# Minibinder variants against 2-amino-4-hydroxy-6-hydroxymethyldihydropteridine pyrophosphokinase

The target is 2-amino-4-hydroxy-6-hydroxymethyldihydropteridine pyrophosphokinase from Alphaproteobacteria.

Target sequence: MILIAAGSNLHFCGLDSQDIVLRAFHALSRMSHLKIVSSLYETPAWPDPADPPFVNAAAAIETDMRPEALLAALHAIEAGFGRRRSERNAPRTLDLDLLAYHDIVQGEDEQGLVLPHPRLANRAFVLAPLAEIAPDWRHPVTGETAEALLAGADAAGVRKIT

Starting binder sequence: MDEVKEKRANGEVPTLTKSEYKEVKKELEAEGGEAIIESENLGAIVLLMYTDEDGNYQFAAVVIVEDQ

A model of the two together, with the target as the first chain:
Amino acid sequence: MILIAAGSNLHFCGLDSQDIVLRAFHALSRMSHLKIVSSLYETPAWPDPADPPFVNAAAAIETDMRPEALLAALHAIEAGFGRRRSERNAPRTLDLDLLAYHDIVQGEDEQGLVLPHPRLANRAFVLAPLAEIAPDWRHPVTGETAEALLAGADAAGVRKIT
Amino acid sequence: MDEVKEKRANGEVPTLTKSEYKEVKKELEAEGGEAIIESENLGAIVLLMYTDEDGNYQFAAVVIVEDQ
Repeated sequence: MILIAAGSNLHFCGLDSQDIVLRAFHALSRMSHLKIVSSLYETPAWPDPADPPFVNAAAAIETDMRPEALLAALHAIEAGFGRRRSERNAPRTLDLDLLAYHDIVQGEDEQGLVLPHPRLANRAFVLAPLAEIAPDWRHPVTGETAEALLAGADAAGVRKIT
Repeated sequence: MDEVKEKRANGEVPTLTKSEYKEVKKELEAEGGEAIIESENLGAIVLLMYTDEDGNYQFAAVVIVEDQ
């Protein structure tokens, strides 16, 4: 499975975070086969819960793009929503993360890509939408299912909203 | 379309009238690009998809306003 996570807690040109995430998946569907998309989830902002809450979701795709090309495409979608990775403290209107690319396990490449995503197993706001769409997916390093990983995670404050 | 790409490169979001958008969309499609429209919420914003000279996907947002 090729798994993508989306997150947003800002507005962009009148779009709220939910609209940004939905449009990000629509853009992804034009360059890949979007097999399944999770519901939207809301989580408290971290590290400061006074910031706007995040909207999070996950999707499974099929594509012939190699992991490097796919990561570049995800970054291009982020940039389309005003994210500038080269600027410190630039607004992060959209995060798109490559969580897994089949069973590939790799350390950081020249583009900063680590597979599977190094923090996926500890993030309830990723695991909740992931377990919705792919409960039986196994982490290629730990062997645990998405459902099992979610059960062991602290999901306080993670809520499905659609 | 050249203006849209320039503004996107500078981190800016162009505002187009409906008439200007029609012309930009024709130019976009002529180069193999596509307009991506979310139909439900904010029909005033459109995401344009195209490829750069290296064949990589690029995305630019535009805001659509009524003609005067």

All structures and outcomes below are computed predictions, and none has been verified by measurement.

## F59E

Binder F59, on strand 4, rests against target A27, M31, A76 and I77. With F59E, the binder should bind less avidly than the starting sequence, which remains the working design. No reliable binding pose emerges, probably because a charged carboxylate is costly to bury in this nonpolar patch.

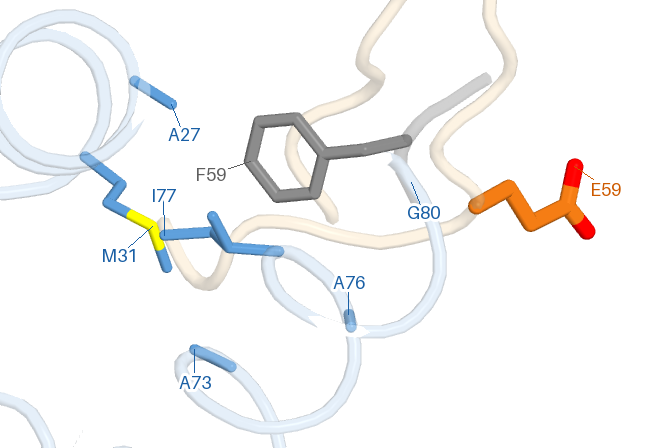
F59E overlaid on the earlier pose near target A27, M31, A76 and I77, with the old side chain gray, the new one orange and target residues blue. Dashes in these pictures mark polar contacts in a single prediction; only those that persist from model to model count as bonds in the text.

## E38S/L42P

Both binder loop residues meet target R23, E38 through packing and L42 through a backbone hydrogen bond. Judged against the working design, E38S/L42P confers diminished predicted binding and is dropped. The binder cannot be placed with confidence, and either mutation could be responsible.

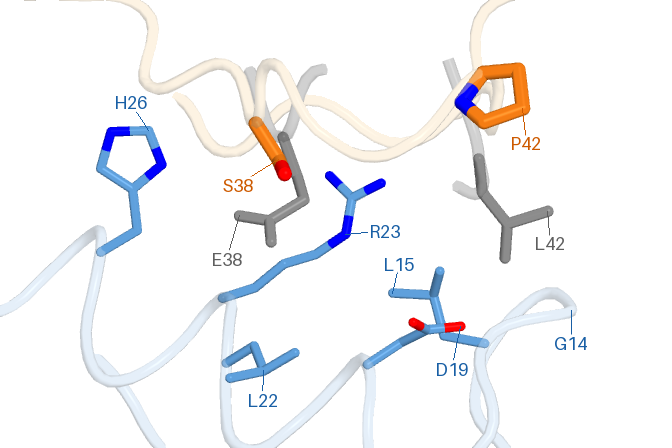
E38S/L42P beside target L15, D19, R23 and H26.

## I36L/I45P

Binder I36, on strand 2, contacts target H26, A27 and R30. The binder's loop residue I45 touches target C13 and L15 and makes a backbone hydrogen bond to R23. I36L/I45P is a predicted improvement and becomes the working design. Both positions keep their partners. Proline may steady the loop, or leucine may fit better, but the pair does not separate these effects.

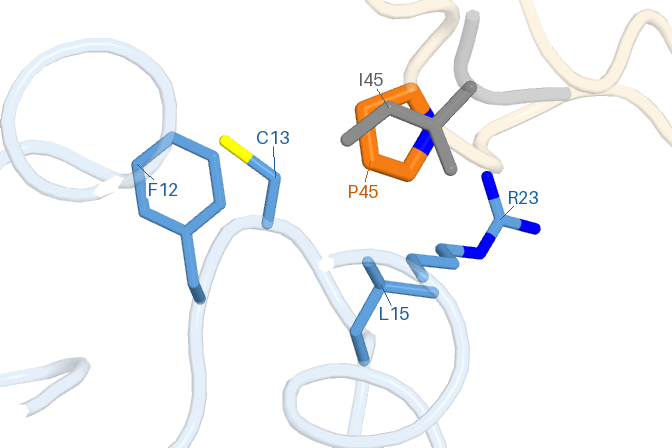
I45P beside target F12, C13, L15 and R23.

## R8Y/Y57S

Binder R8, in helix 1, grazes target A76, A79 and R84, while binder Y57, on strand 4, contacts target M31. With R8Y/Y57S applied, binding is presumably maintained, and the working design stands. Y8 packs against target A79 and G80 and hydrogen-bonds to their backbone and that of G82. S57 still meets target M31, but binder L36 loses target H26. Gains and losses may cancel.

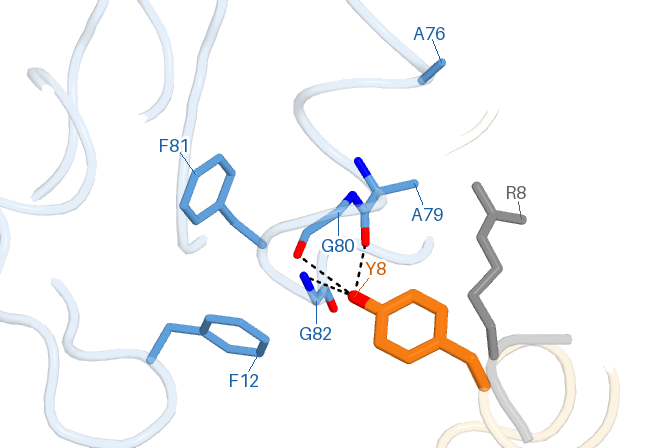
R8Y beside target A76, A79, G80 and G82.

## P45W

Binder P45 lies against target C13 and L15, with a backbone hydrogen bond to R23. Carrying P45W, the design is predicted to be a weaker binder than the working design, so proline stays. Tryptophan contacts target F12, C13, L15, R23 and F81 but loses the hydrogen bond. Broader packing apparently cannot replace that bond or the loop shape supporting it.

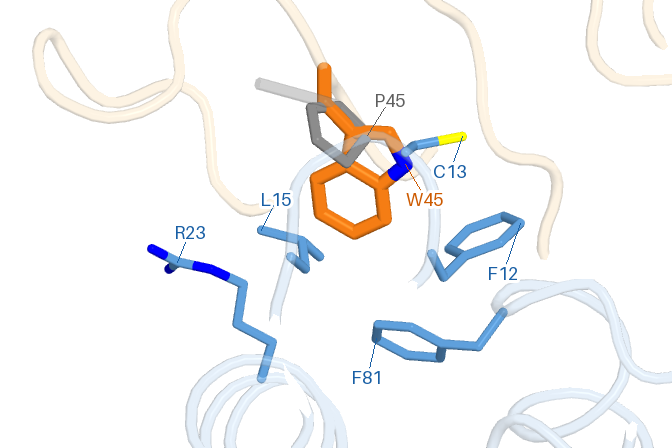
P45W among target F12, C13, L15, R23 and F81.

## I37F

Binder loop residue I37 contacts target R23 and H26. For the I37F variant, predicted affinity improves, and the mutation is carried forward. F37 keeps both partners, although binder L36 loses target H26. A flat aromatic ring plausibly suits the planar arginine and histidine groups better than a branched side chain does.

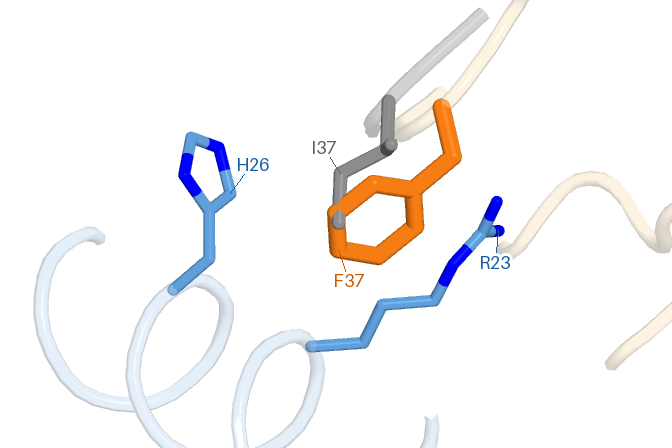
I37F beside target R23 and H26.

## A44L/V63L

Binder loop residue A44 only brushes target R23, and binder V63, on strand 4, contacts target C13. The binder with A44L/V63L should bind more avidly than the working design, and both mutations are kept. L44 reaches target G14, while L63 stays against C13. Added nonpolar surface may help, though neither mutation is tested alone.

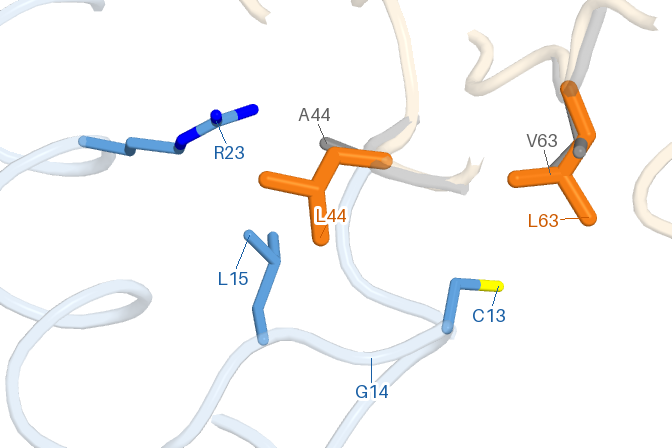
A44L/V63L near target C13, G14, L15 and R23.

## L36Y/F59V

Binder L36 contacts target A27 and R30, and binder F59 covers target A27, M31, A76 and I77. Against the working design, L36Y/F59V confers greatly diminished predicted binding and is discarded. No dependable pose results. Tyrosine may crowd the target helix, valine may underfill the nonpolar patch, or both.

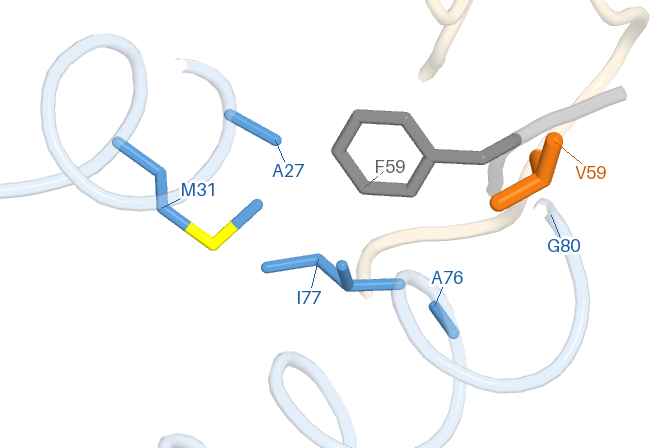
F59V near target A27, M31, A76 and I77.

## R8Y

Binder R8 makes only glancing contact with target A76 and A79. R8Y alone is a predicted improvement on the working design and is adopted. Y8 hydrogen-bonds to the backbone of target A79, G80 and G82 and packs against the first two. Binder Y8 and A9 also gain backbone hydrogen bonds to target R84. Tyrosine appears to suit the exposed backbone at this helix end. Y57S may have masked that benefit earlier, although the surrounding sequence also differs.

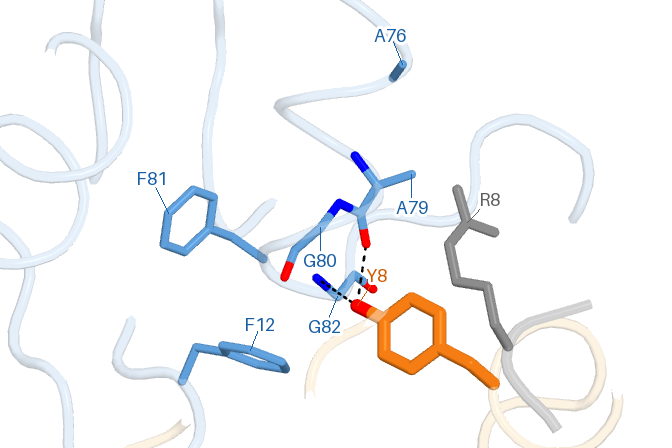
R8Y beside target A79, G80, F81 and G82.

## L36H/A61F

Binder L36 meets target A27 and R30, and binder A61, on strand 4, meets target F12. With L36H/A61F applied, predicted binding is sharply reduced, and neither is kept. H36 trades target A27 for packing and a hydrogen bond with H26, while F61 adds target L15, G80 and F81. However, binder Y8 loses its packing on target A79 and its bond to G82, and binder L44 leaves target G14. Extra bulk may displace the binder.

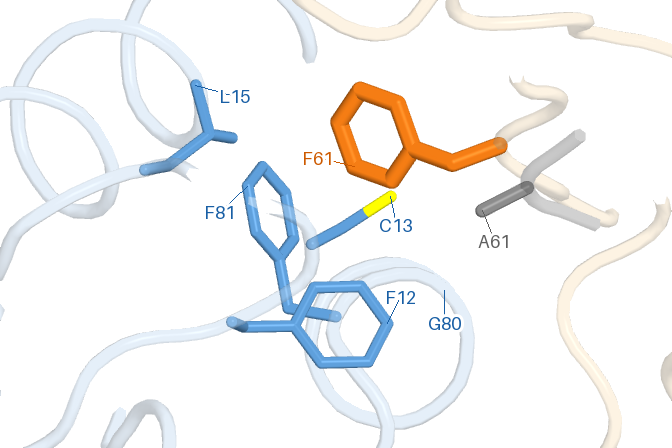
A61F among target F12, L15, G80 and F81.

## E40D

Binder loop residue E40 forms a salt bridge with target R23. For E40D, predicted affinity holds steady, and the working design keeps glutamate. The shorter acid preserves the bridge, which may explain the tolerance. A backbone hydrogen bond to target R84 shifts from binder Y8 to binder N10.

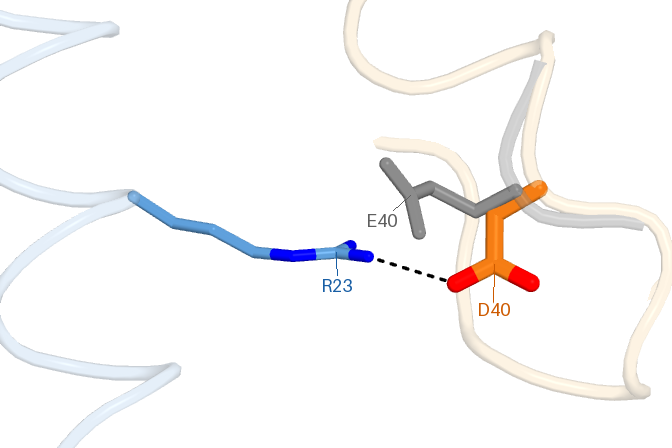
E40D beside target R23.

## L36F/L44S

Binder L36 touches target A27 and R30, while binder L44 lies against target G14 and L15. Carrying L36F/L44S, the design is expected to bind more weakly, and both leucines stay. F36 exchanges target A27 for H26, and S44 gives up its packing for a hydrogen bond to target R23. Lost nonpolar contact at either site could account for the decline.

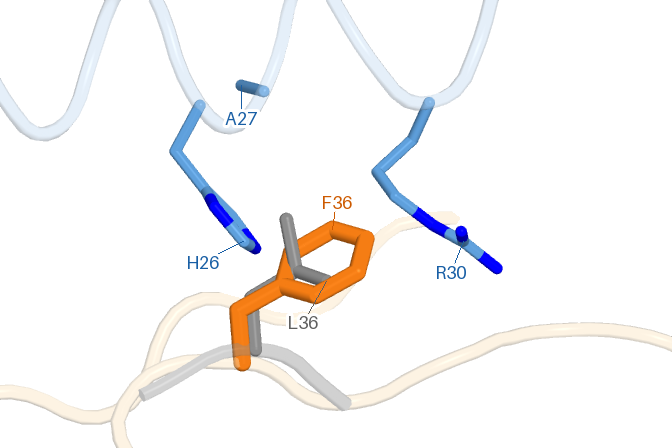
L36F beside target H26, A27 and R30.

## F59Q/L63I

Binder F59 spans target A27, M31, A76 and I77, whereas binder L63 now just skims target C13. The F59Q/L63I binder should bind far less avidly than the working design and is set aside. Q59 retains only target A76 and I77. Binder I63, L36 and P45 gain packing on target C13, H26 and F12, respectively, but a polar amide in the nonpolar patch probably outweighs these gains.

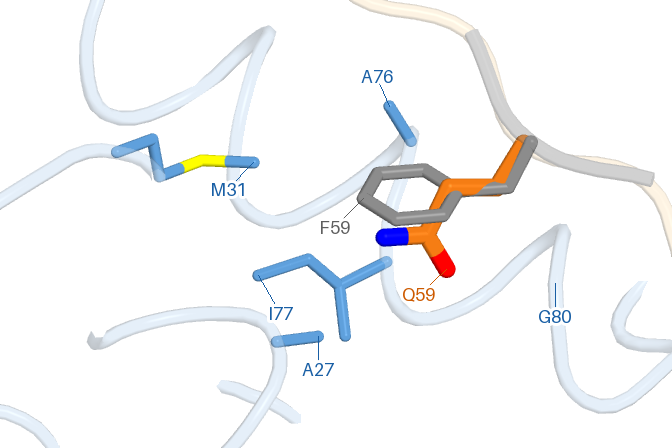
F59Q near target A27, M31, A76 and I77.

## F37I

Binder F37 rests on target R23 and H26. Relative to the working design, F37I confers diminished predicted binding, so phenylalanine remains. Isoleucine keeps both partners, and binder L36 regains target H26. The contacts alone do not explain the decline, which again suggests a preference for the ring.

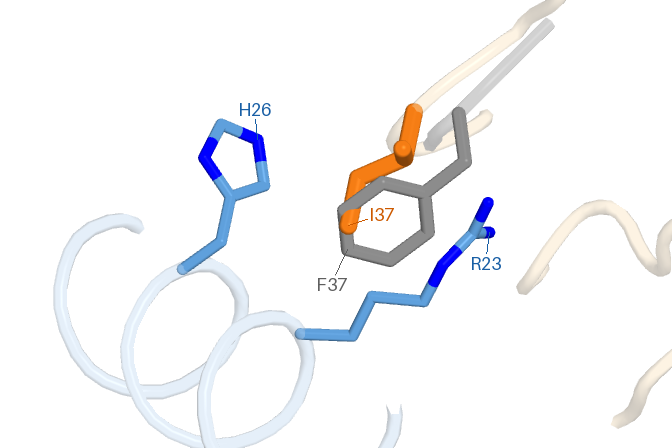
F37I beside target R23 and H26.

## N10T/F59I

Binder N10, in helix 1, grazes target R84, and binder F59 occupies the nonpolar patch around target M31. N10T/F59I shows essentially no predicted change from the working design and is not adopted. T10 has no persistent contact, while I59 keeps target M31, A76 and I77 and swaps A27 for G80. Binder Y8 and L47 stop packing against target G80, and binder P45 loses its bond to target R23. A sufficiently large aliphatic residue seems tolerable at position 59.

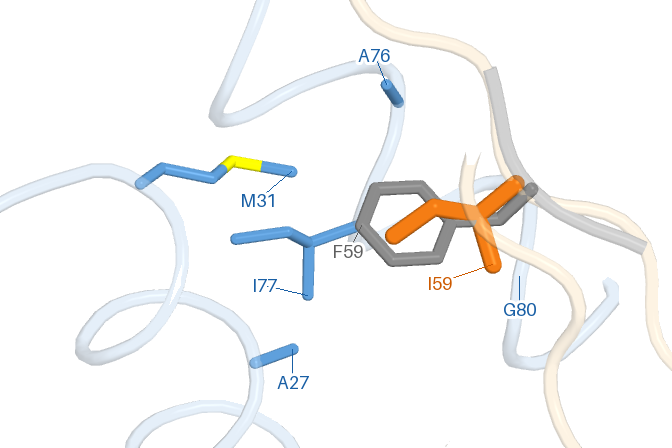
F59I near target M31, A76, I77 and G80.

## G11W/Q58I

Binder G11, in a loop, and Q58, on strand 4, lightly touch target R84 and A76, respectively. With G11W/Q58I applied, binding is presumably reduced, and the pair is dropped. W11 contacts target R84, A90 and P91, while I58 finds no stable partner. Binder Y8 loses its packing on target G80 and its bonds to G82 and R84, suggesting that the new contacts disturb more valuable ones.

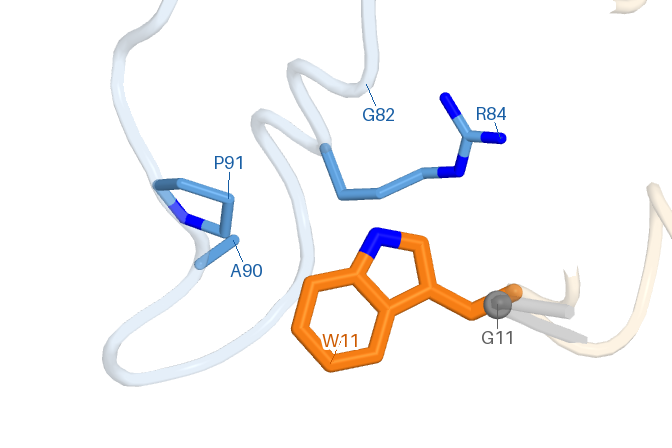
G11W near target G82, R84, A90 and P91.

## E40D/Q58R

Binder E40 forms a salt bridge with target R23, and binder Q58 scarcely reaches target A76. For E40D/Q58R, predicted affinity holds about steady, leaving the working design in place. R58 remains peripheral, and D40 has no lasting contact here, so the bridge may contribute little.

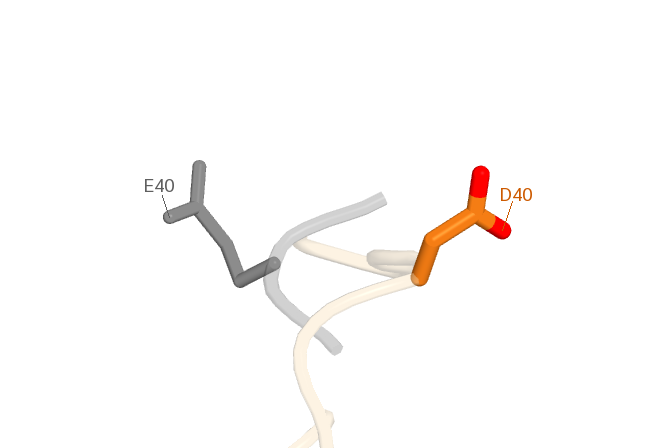
E40D, with the earlier binder overlaid on the new pose.

## R8Y/I36L/I37F/A44L/I45P/V63L

The best design overall carries these six mutations. Its interface is modelled with confidence, and it is predicted to bind far better than the starting design.

Final binder sequence: MDEVKEKYANGEVPTLTKSEYKEVKKELEAEGGEALFESENLGLPVLLMYTDEDGNYQFAAVLIVEDQ

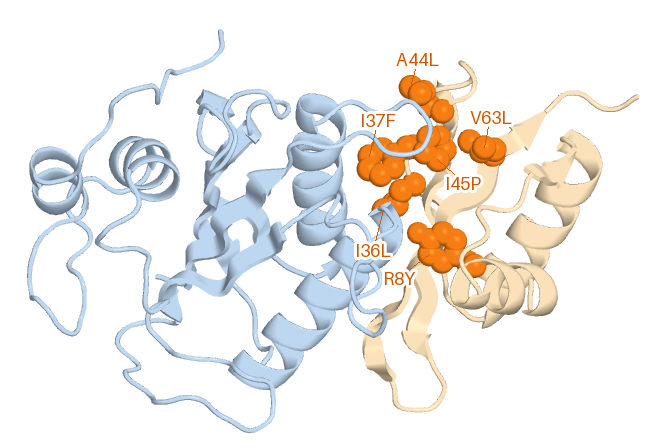
The final complex, with the target pale blue, the binder pale orange and side chains that differ from the start shown as orange spheres.

The predictions favor a closely fitted nonpolar binder face. Position 59 needs a sizeable hydrophobic side chain, phenylalanine or possibly isoleucine, against target M31, A76 and I77. Binder V13, L44, P45 and A61 cover the target loop from F12 to L15. Binder L47 meets target G80 and F81, while binder L36, M49 and Y57 line target A27, R30 and M31.

Around this face, the best-supported choices are tyrosine at binder position 8, bonding to the target backbone around G80, and phenylalanine at 37, against target R23 and H26. Binder P45 maintains a backbone hydrogen bond to target R23. Binder E34 and E40 pair with target R30 and R23, although the latter bridge appears dispensable.

The predictions disfavor a charged or polar residue at binder position 59 and tryptophan at 45. Paired mutations also argue, less directly, against valine at 59, serine at 44, E38S/L42P, and aromatic rings at 11, 36 or 61. Bulk that adds contacts at the expense of existing hydrogen bonds is best avoided.